Q: The target is a bacterial 3-hydroxybutyryl-CoA dehydratase: MKGKTIKELKIGDKASIAKTITEGDVYLFAGITGDQNPAHINEEVAKNTMFKGRIAHGMLSAGLISAVLGMYLPGPGTIYMGQELKFTAPVRFGDTITAEVEIIEIIKEKVVKLKTTCTNQNKIIVVEGIATVMPPK

The starting design is an 82-residue minibinder: DLRRENLEAIIEVAEEAARQRDADQLQNMVADLEWSAEEFQQELEEDPDAPEEERARARQNRRDAKRAARRFRRLLAEVRRQ

Co-folded model of the target and the binder:
């Protein structure tokens, strides 16, 4: 299905998805990316960090932003051009993460900037940033 | 905005956790807010030349996170008191 074209988009448009992050997700992500940092996979090491236990990769959670952009707003046909990210709280195994995108700027009827956030089930922001995309024609 | 204007929602979640006597949820919320406050502090230290409105926002977010964590630590203590 085709996503929304530039002329169908308005500042303030929003979309979101939610996913519970599991230990299996984290180990799969570590395997796919090669990021085998003990903070994500070794509980004995992780329990002695400031996080007091294993946490998910920040990039795993941020990947949900890509899903929202590519599937929902603007959706299929969107070119993902850039992403600013800040990781502002840990994601623990079992957390449910909601990724939300909101259009904040449309540039020359061609490029869209979106405020992007991931929040946990306690409403705490775990990832935030700005996406830059080009919607389908 | 890093605070997400959800401070009221975060407080409501913590107060419900307290009513349910869910100490684990409260403890995780405290820890996560304290971590967020540290990240805002790191943001301020890593870019001391950032625009003042950006710096002011980070300082406010840090203060709000710390205040919420202290409030929720008191809720946690009450839940554990039994």
């Amino acid at each position: 299905m085709k996503g929304k074209t530039i002329k169908e988009l308005k500042i303030g448009d929003k979309a979101s998805i939610a996913k519970t992050i599991t230990e299996g997700d984290v180990y799969l992500f570590a395997g796919i990316t090669g990021d085998q940092n003990p903070a994500h996979i070794n509980e004995e090491v992780a329990k002695n960090t400031m996080f007091k236990g294993r946490i998910a990769h920040g990039m795993l959670s941020a990947g949900l932003i890509s899903a929202v952009l590519g599937m929902y707003l603007p959706g299929p046909g969107t070119i993902y051009m850039g992403q600013e990210l800040k990781f502002t709280a840990p994601v623990r195994f079992g957390d449910t993460i909601t990724a939300e995108v909101e259009i904040i700027e449309i540039i020359k009827e061609k490029v869209v900037k979106l405020k992007t956030t991931c929040t946990n089930q306690n409403k705490i922001i775990v990832v935030e940033g700005i996406a830059t995309v080009m919607p389908p024609k | 905005d890093l605070r997400r204007e959800n401070l009221e929602a975060i407080i409501e979640v913590a107060e419900e956790a307290a009513r349910q006597r869910d100490a684990d949820q409260l403890q995780n919320m405290v820890a996560d807010l304290e971590w967020s406050a540290e990240e805002f502090q790191q943001e301020l230290e890593e870019d001391p030349d950032a625009p003042e409105e950006e710096r002011a926002r980070a300082r406010q977010n840090r203060r709000d996170a710390k205040r919420a964590a202290r409030r929720f630590r008191r809720l946690l203590a009450e839940v554990r008191r039994q």

How does it sit?

A: Its first helix lies against the target loop Asn122–Ile124. On its second, Asp32 forms a salt bridge with target Arg92, and Trp35 nestles among target loops. All structures and outcomes here are computed predictions, not measurements.

Q: Binder Arg4 has no steady contact, while Trp35 touches target Met50, Phe51, Thr88, Ala89 and Pro90. How does R4W+W35V alter recognition?

A: Predicted recognition worsens greatly, and no reliable pose emerges. Valine probably cannot replace the broad indole ring, though this pair alone cannot assign blame.

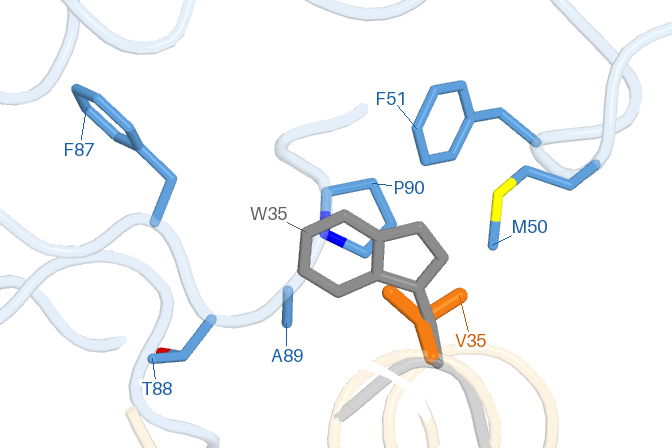
W35V overlaid on the earlier pose near target Phe51 and Pro90, with the old side chain gray, the new orange and target residues blue. Here and below, any dashes link polar atoms that lie close in one sampled model; the text counts only contacts that most of the models share.

Q: Binder Leu2 has no steady partner, and Leu33 rests on target Ile124. How does L2F+L33K rate?

A: Very harmful, most likely; the binder cannot be placed confidently. A charge against isoleucine may be costly, but neither change is isolated.

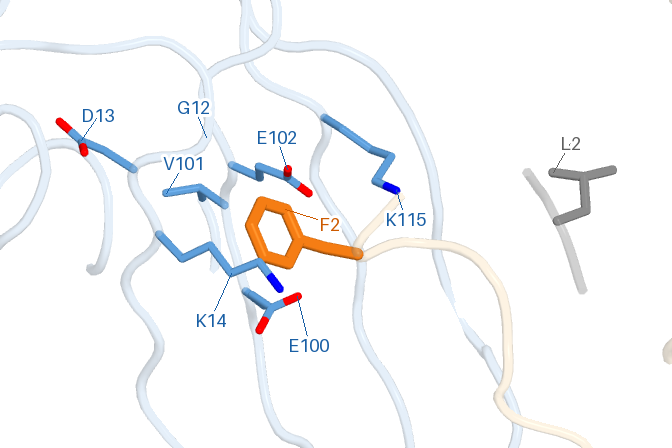
L2F overlaid on the earlier pose, with target Glu100 and Lys115.

Q: Binder Ile10 touches target Lys123 and Ile124, and Val13 meets target Asn122. True or false: I10Y+V13S weakens binding.

A: True, predicted binding is far poorer, with no dependable pose. Tyrosine may crowd the loop, or serine may sacrifice nonpolar packing.

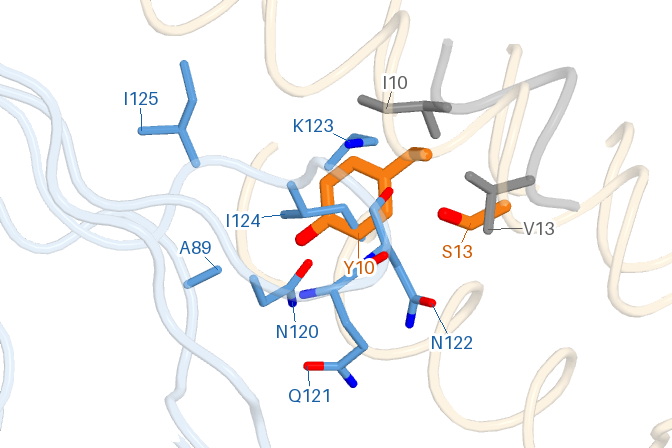
I10Y+V13S overlaid on the earlier pose, beside target Asn122, Lys123 and Ile124.

Q: Binder Ala31 grazes target Arg92. What does A31E do to recognition?

A: Predicted recognition is essentially unchanged, so the starting design remains the incumbent. Glu31 forms a salt bridge with that arginine, while binder Glu39 leaves target Thr88, perhaps offsetting the gain.

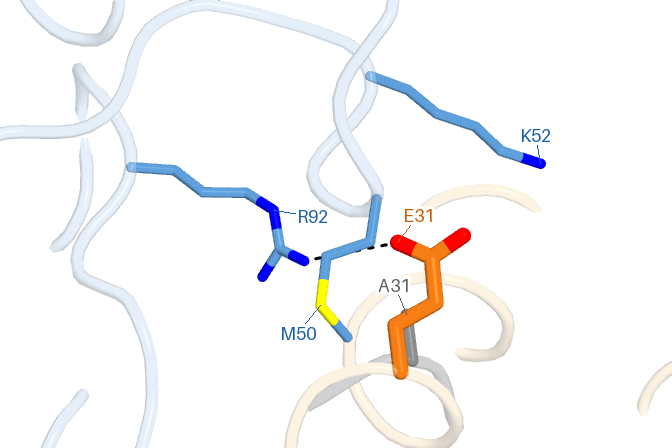
A31E near target Lys52 and Arg92.

Q: Rate R4I+W35Q, which replaces the binder's unengaged arginine and its loop-bound tryptophan.

A: Strongly harmful, most likely, and the pose is uncertain. Polar, flexible glutamine seems a poor substitute for a flat aromatic surface, though R4I could contribute.

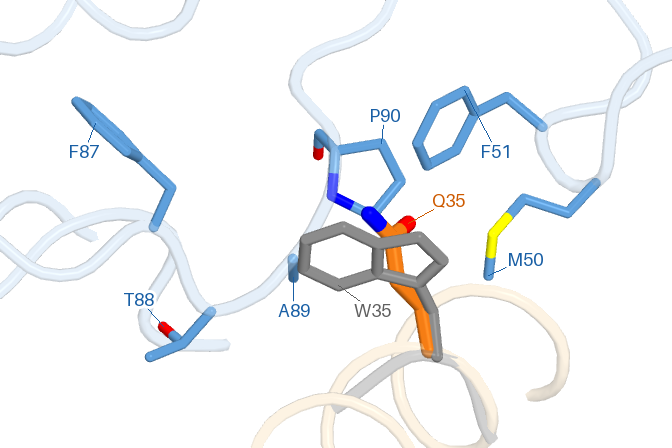
W35Q overlaid on the earlier pose, near target Phe51 and Pro90.

Q: True or false: W35V alone, at that same loop contact, binds less well than the incumbent.

A: True, far less well in the prediction, again without a trustworthy pose. This change suffices to do the damage, probably because valine cannot span both target loops.

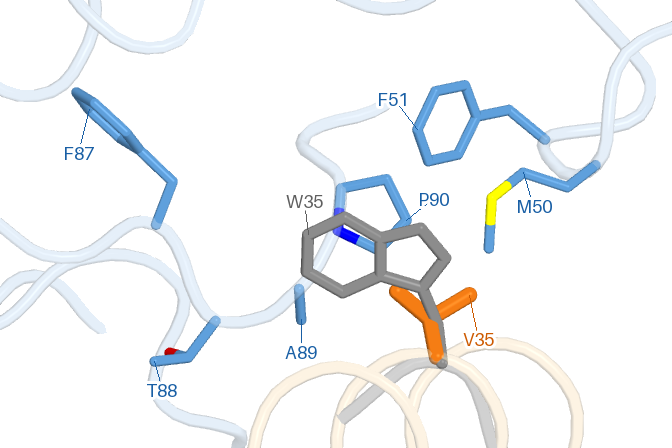
W35V overlaid on the earlier pose, among target Met50, Phe51 and Thr88.

Q: How does L2R alter recognition, given that binder Leu2 has no lasting contact?

A: Predicted recognition improves, making this the incumbent. Arg2 lies against target Ile125 and forms a salt bridge with target Glu128. The pose shifts: binder Asn6 touches target Ile124 and hydrogen-bonds to the Ile125 backbone, while binder Ala9 and Ile10 leave target Lys123, and binder Gln25 loses its bond to target Asn122. A long, positive side chain may favor this new seating.

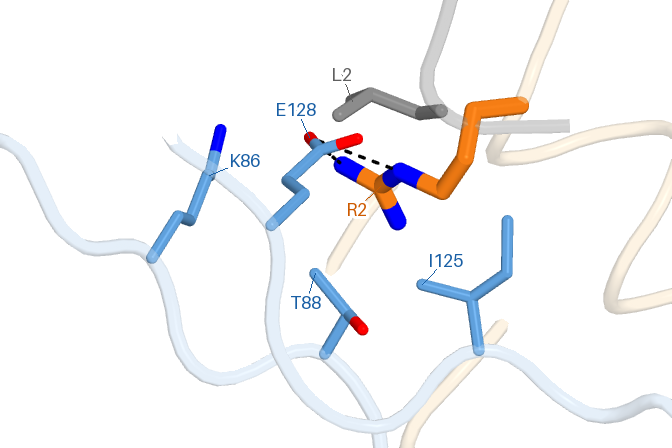
L2R beside target Ile125 and Glu128.

Q: Binder Ala31 now rests against target Phe51. How would you rate A31F?

A: Very harmful, most likely. No convincing pose remains, suggesting that the rigid ring lacks room where alanine fits.

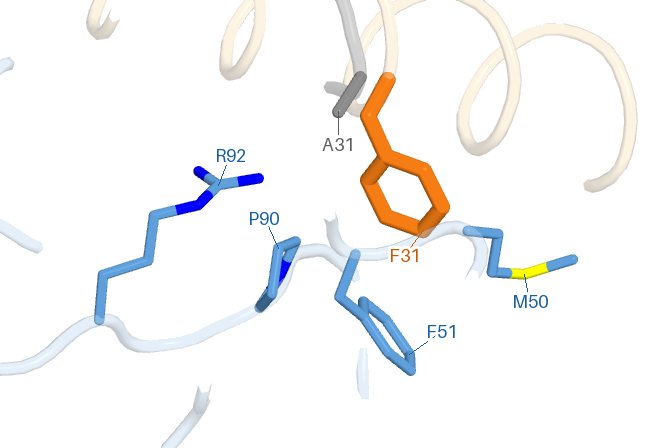
A31F near target Phe51 and Pro90.

Q: Binder Ala9 skims target Asn122, Lys123 and Ile124; Glu53, on the third helix, has no steady contact. True or false: A9Q+E53A weakens binding.

A: False; it is predicted to bind better, and both changes carry forward. Gln9 hydrogen-bonds to the target's Asn122 backbone and leans on its Lys123. Target Ile124 gains binder Met29 as a partner but loses Asn6. Ala53 stays unengaged, so glutamine's reach is the likelier explanation, though it is not isolated.

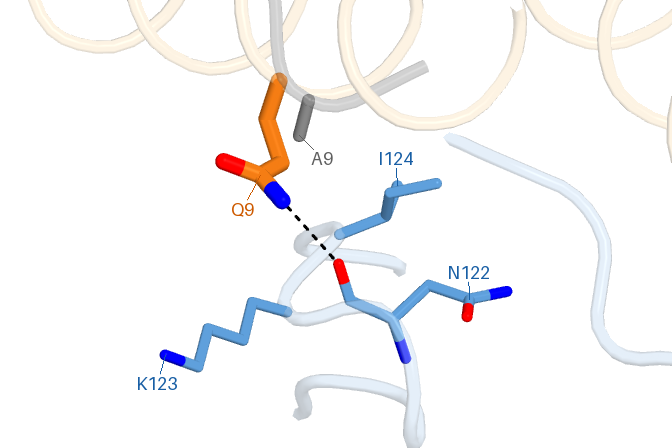
A9Q beside target Asn122 and Lys123.

Q: Binder Gln27 touches target Lys52, and Glu46 forms a salt bridge with target Lys86. How does Q27H+E46H affect recognition?

A: Predicted recognition worsens. His27 keeps the Lys52 contact and bonds to its backbone, but His46 has no steady partner. Binder Ala31 and Glu34 also engage that lysine, and Trp35 picks up target Met50. Losing the Lys86 bridge may outweigh these gains.

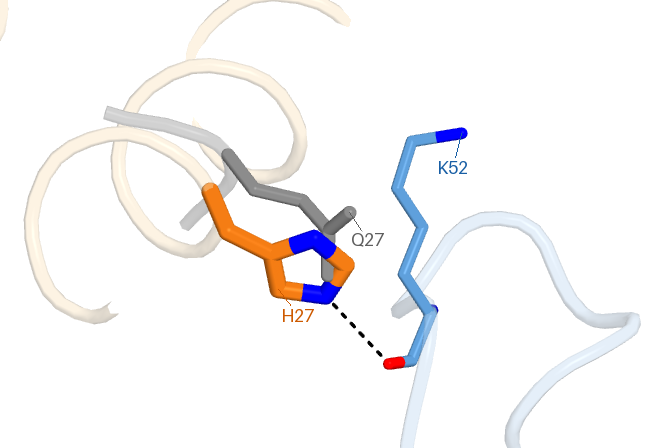
Q27H beside target Lys52.

Q: Binder Ile10 meets target Ile124, while Asp32 touches target Pro90 and pairs with target Arg92. Rate I10W+D32K.

A: Severely harmful, most likely, leaving no credible placement. Lysine could repel the arginine, and tryptophan could crowd the loop; either might be responsible.

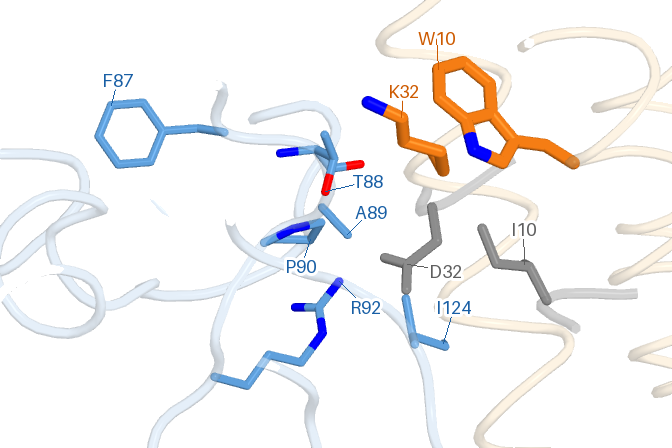
I10W+D32K with target Pro90, Arg92 and Ile124.

Q: Binder Arg2 engages target Ile125 and Glu128. Binder Trp35 covers target Phe51 and Phe87 through Pro90, hydrogen-bonding to the Phe87 backbone. True or false: R2V+W35F binds less well.

A: True, by a large predicted margin. Val2 has no stable contact, and Phe35 keeps much of the packing but lacks the indole NH for that bond. The pose shifts, and binder Asn6 and Gln9 lose their bonds to the target backbone. Binder Asp1 gains a backbone bond with target Ile125 but approaches the target's negative Glu128. Either change could underlie the decline.

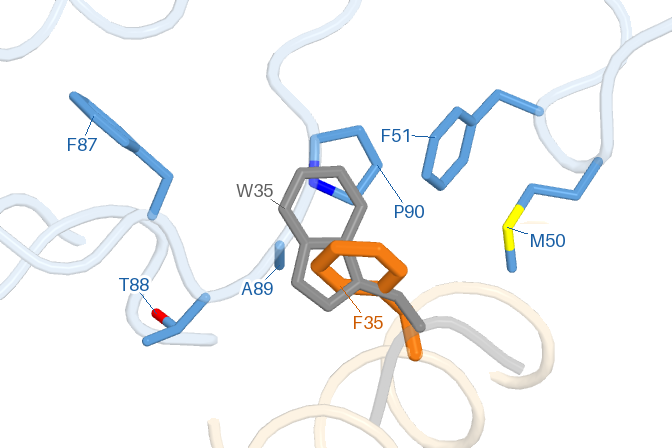
W35F among target Phe51, Phe87 and Thr88.

Q: Binder Arg2 still has those partners, and Glu34 brushes target Met50. How does R2K+E34D alter recognition?

A: Predicted recognition is about the same, and the incumbent stays. Asp34 still brushes the methionine, while Lys2 loses arginine's contacts and sits near positive target Lys115. The contacts don't explain this tolerance.

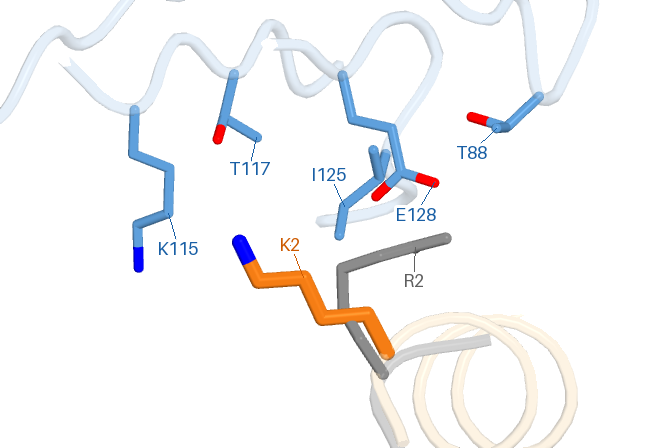
R2K near target Lys115, Ile125 and Glu128.

Q: Binder Glu38 lacks a steady contact, and Glu39 touches target Thr88 close to target Glu128. How does E38L+E39V rate?

A: Beneficial, most likely, and this variant becomes the incumbent. Val39 keeps the threonine contact, and Leu38 just reaches target Met50. Relief of repulsion between the glutamates is a plausible reason, though the changes are not separated.

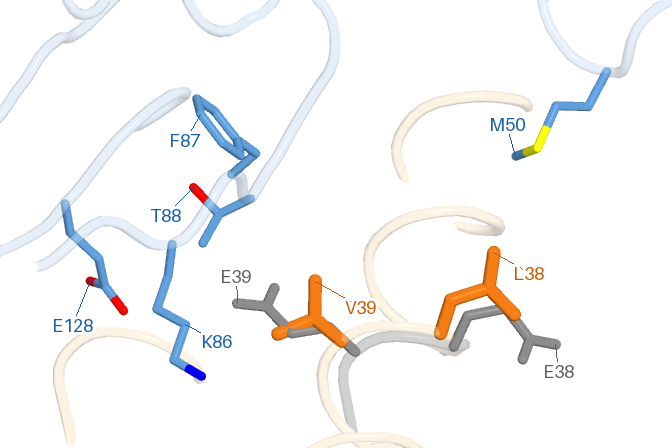
E38L+E39V with target Met50, Thr88 and Glu128.

Q: Binder Arg3 now pairs with target Glu128, while Asn6 touches target Ile125 and bonds to its backbone. True or false: R3D+N6F weakens binding.

A: True, it is expected to bind less well. Asp3 has no steady partner, and Phe6 touches target Thr88 and Ile125 without the hydrogen bond. Binder Arg2 and Val39 lose packing, although Glu43 gains a bridge to target Lys86. The new contacts probably cannot repay the lost polar ones.

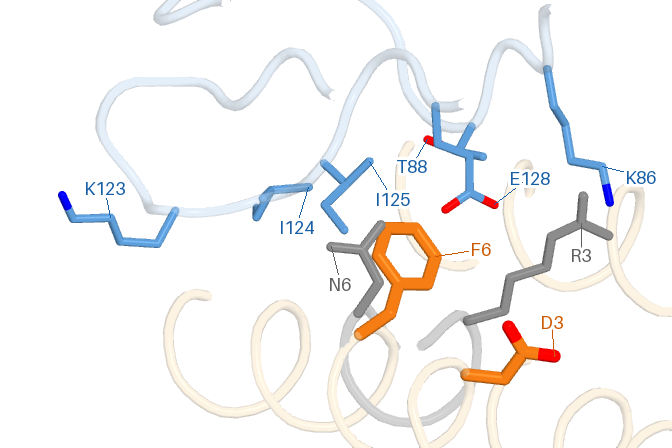
R3D+N6F near target Thr88, Ile125 and Glu128.

Q: Binder Arg2 now lies against target Ile125 and the like-charged Lys115. What does R2K alone do to recognition?

A: Predicted recognition is effectively unchanged, so arginine stays. Lys2 remains near that lysine but loses the packing, suggesting that arginine's particular contacts are dispensable.

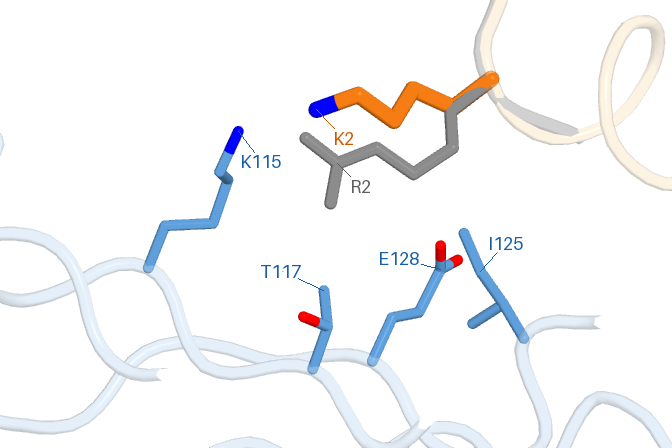
R2K beside target Lys115 and Ile125.

Q: Which design is best overall?

A: The one carrying L2R+A9Q+E38L+E39V+E53A, predicted to be far better than the start, with a confidently modelled interface: DRRRENLEQIIEVAEEAARQRDADQLQNMVADLEWSALVFQQELEEDPDAPEAERARARQNRRDAKRAARRFRRLLAEVRRQ

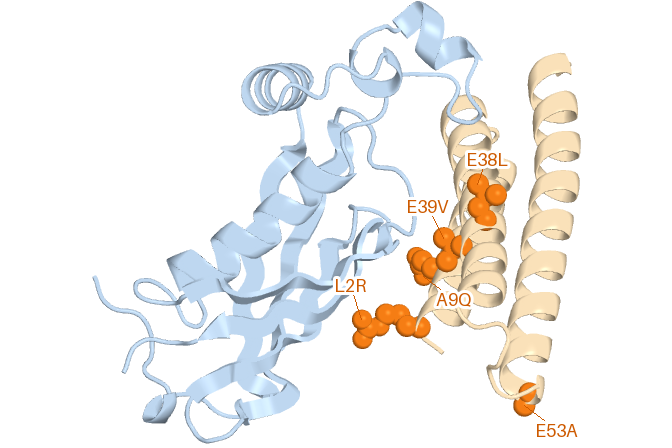
The final complex, with the target pale blue, the binder pale orange and changed side chains as orange spheres.

Q: What does this target want from a binder?

A: The predictions most clearly favor tryptophan at binder position 35, spanning target Phe51 and Phe87 through Pro90 and donating a backbone hydrogen bond. Nearby, they favor small Ala31 over phenylalanine. At position 2, arginine improves on leucine, and lysine serves about as well as arginine.

Paired changes support the rest less directly. The predictions favor binder acids at 32 and 46, facing target Arg92 and Lys86, with binder Arg3 and an uncharged residue at 39 near target Glu128. They also favor amides at 6 and 9 to bond with the target's loop backbone, and modest nonpolar side chains at 10, 13 and 33. They argue against shrinking Trp35, crowding that loop, or giving up established salt bridges and hydrogen bonds merely to add contacts.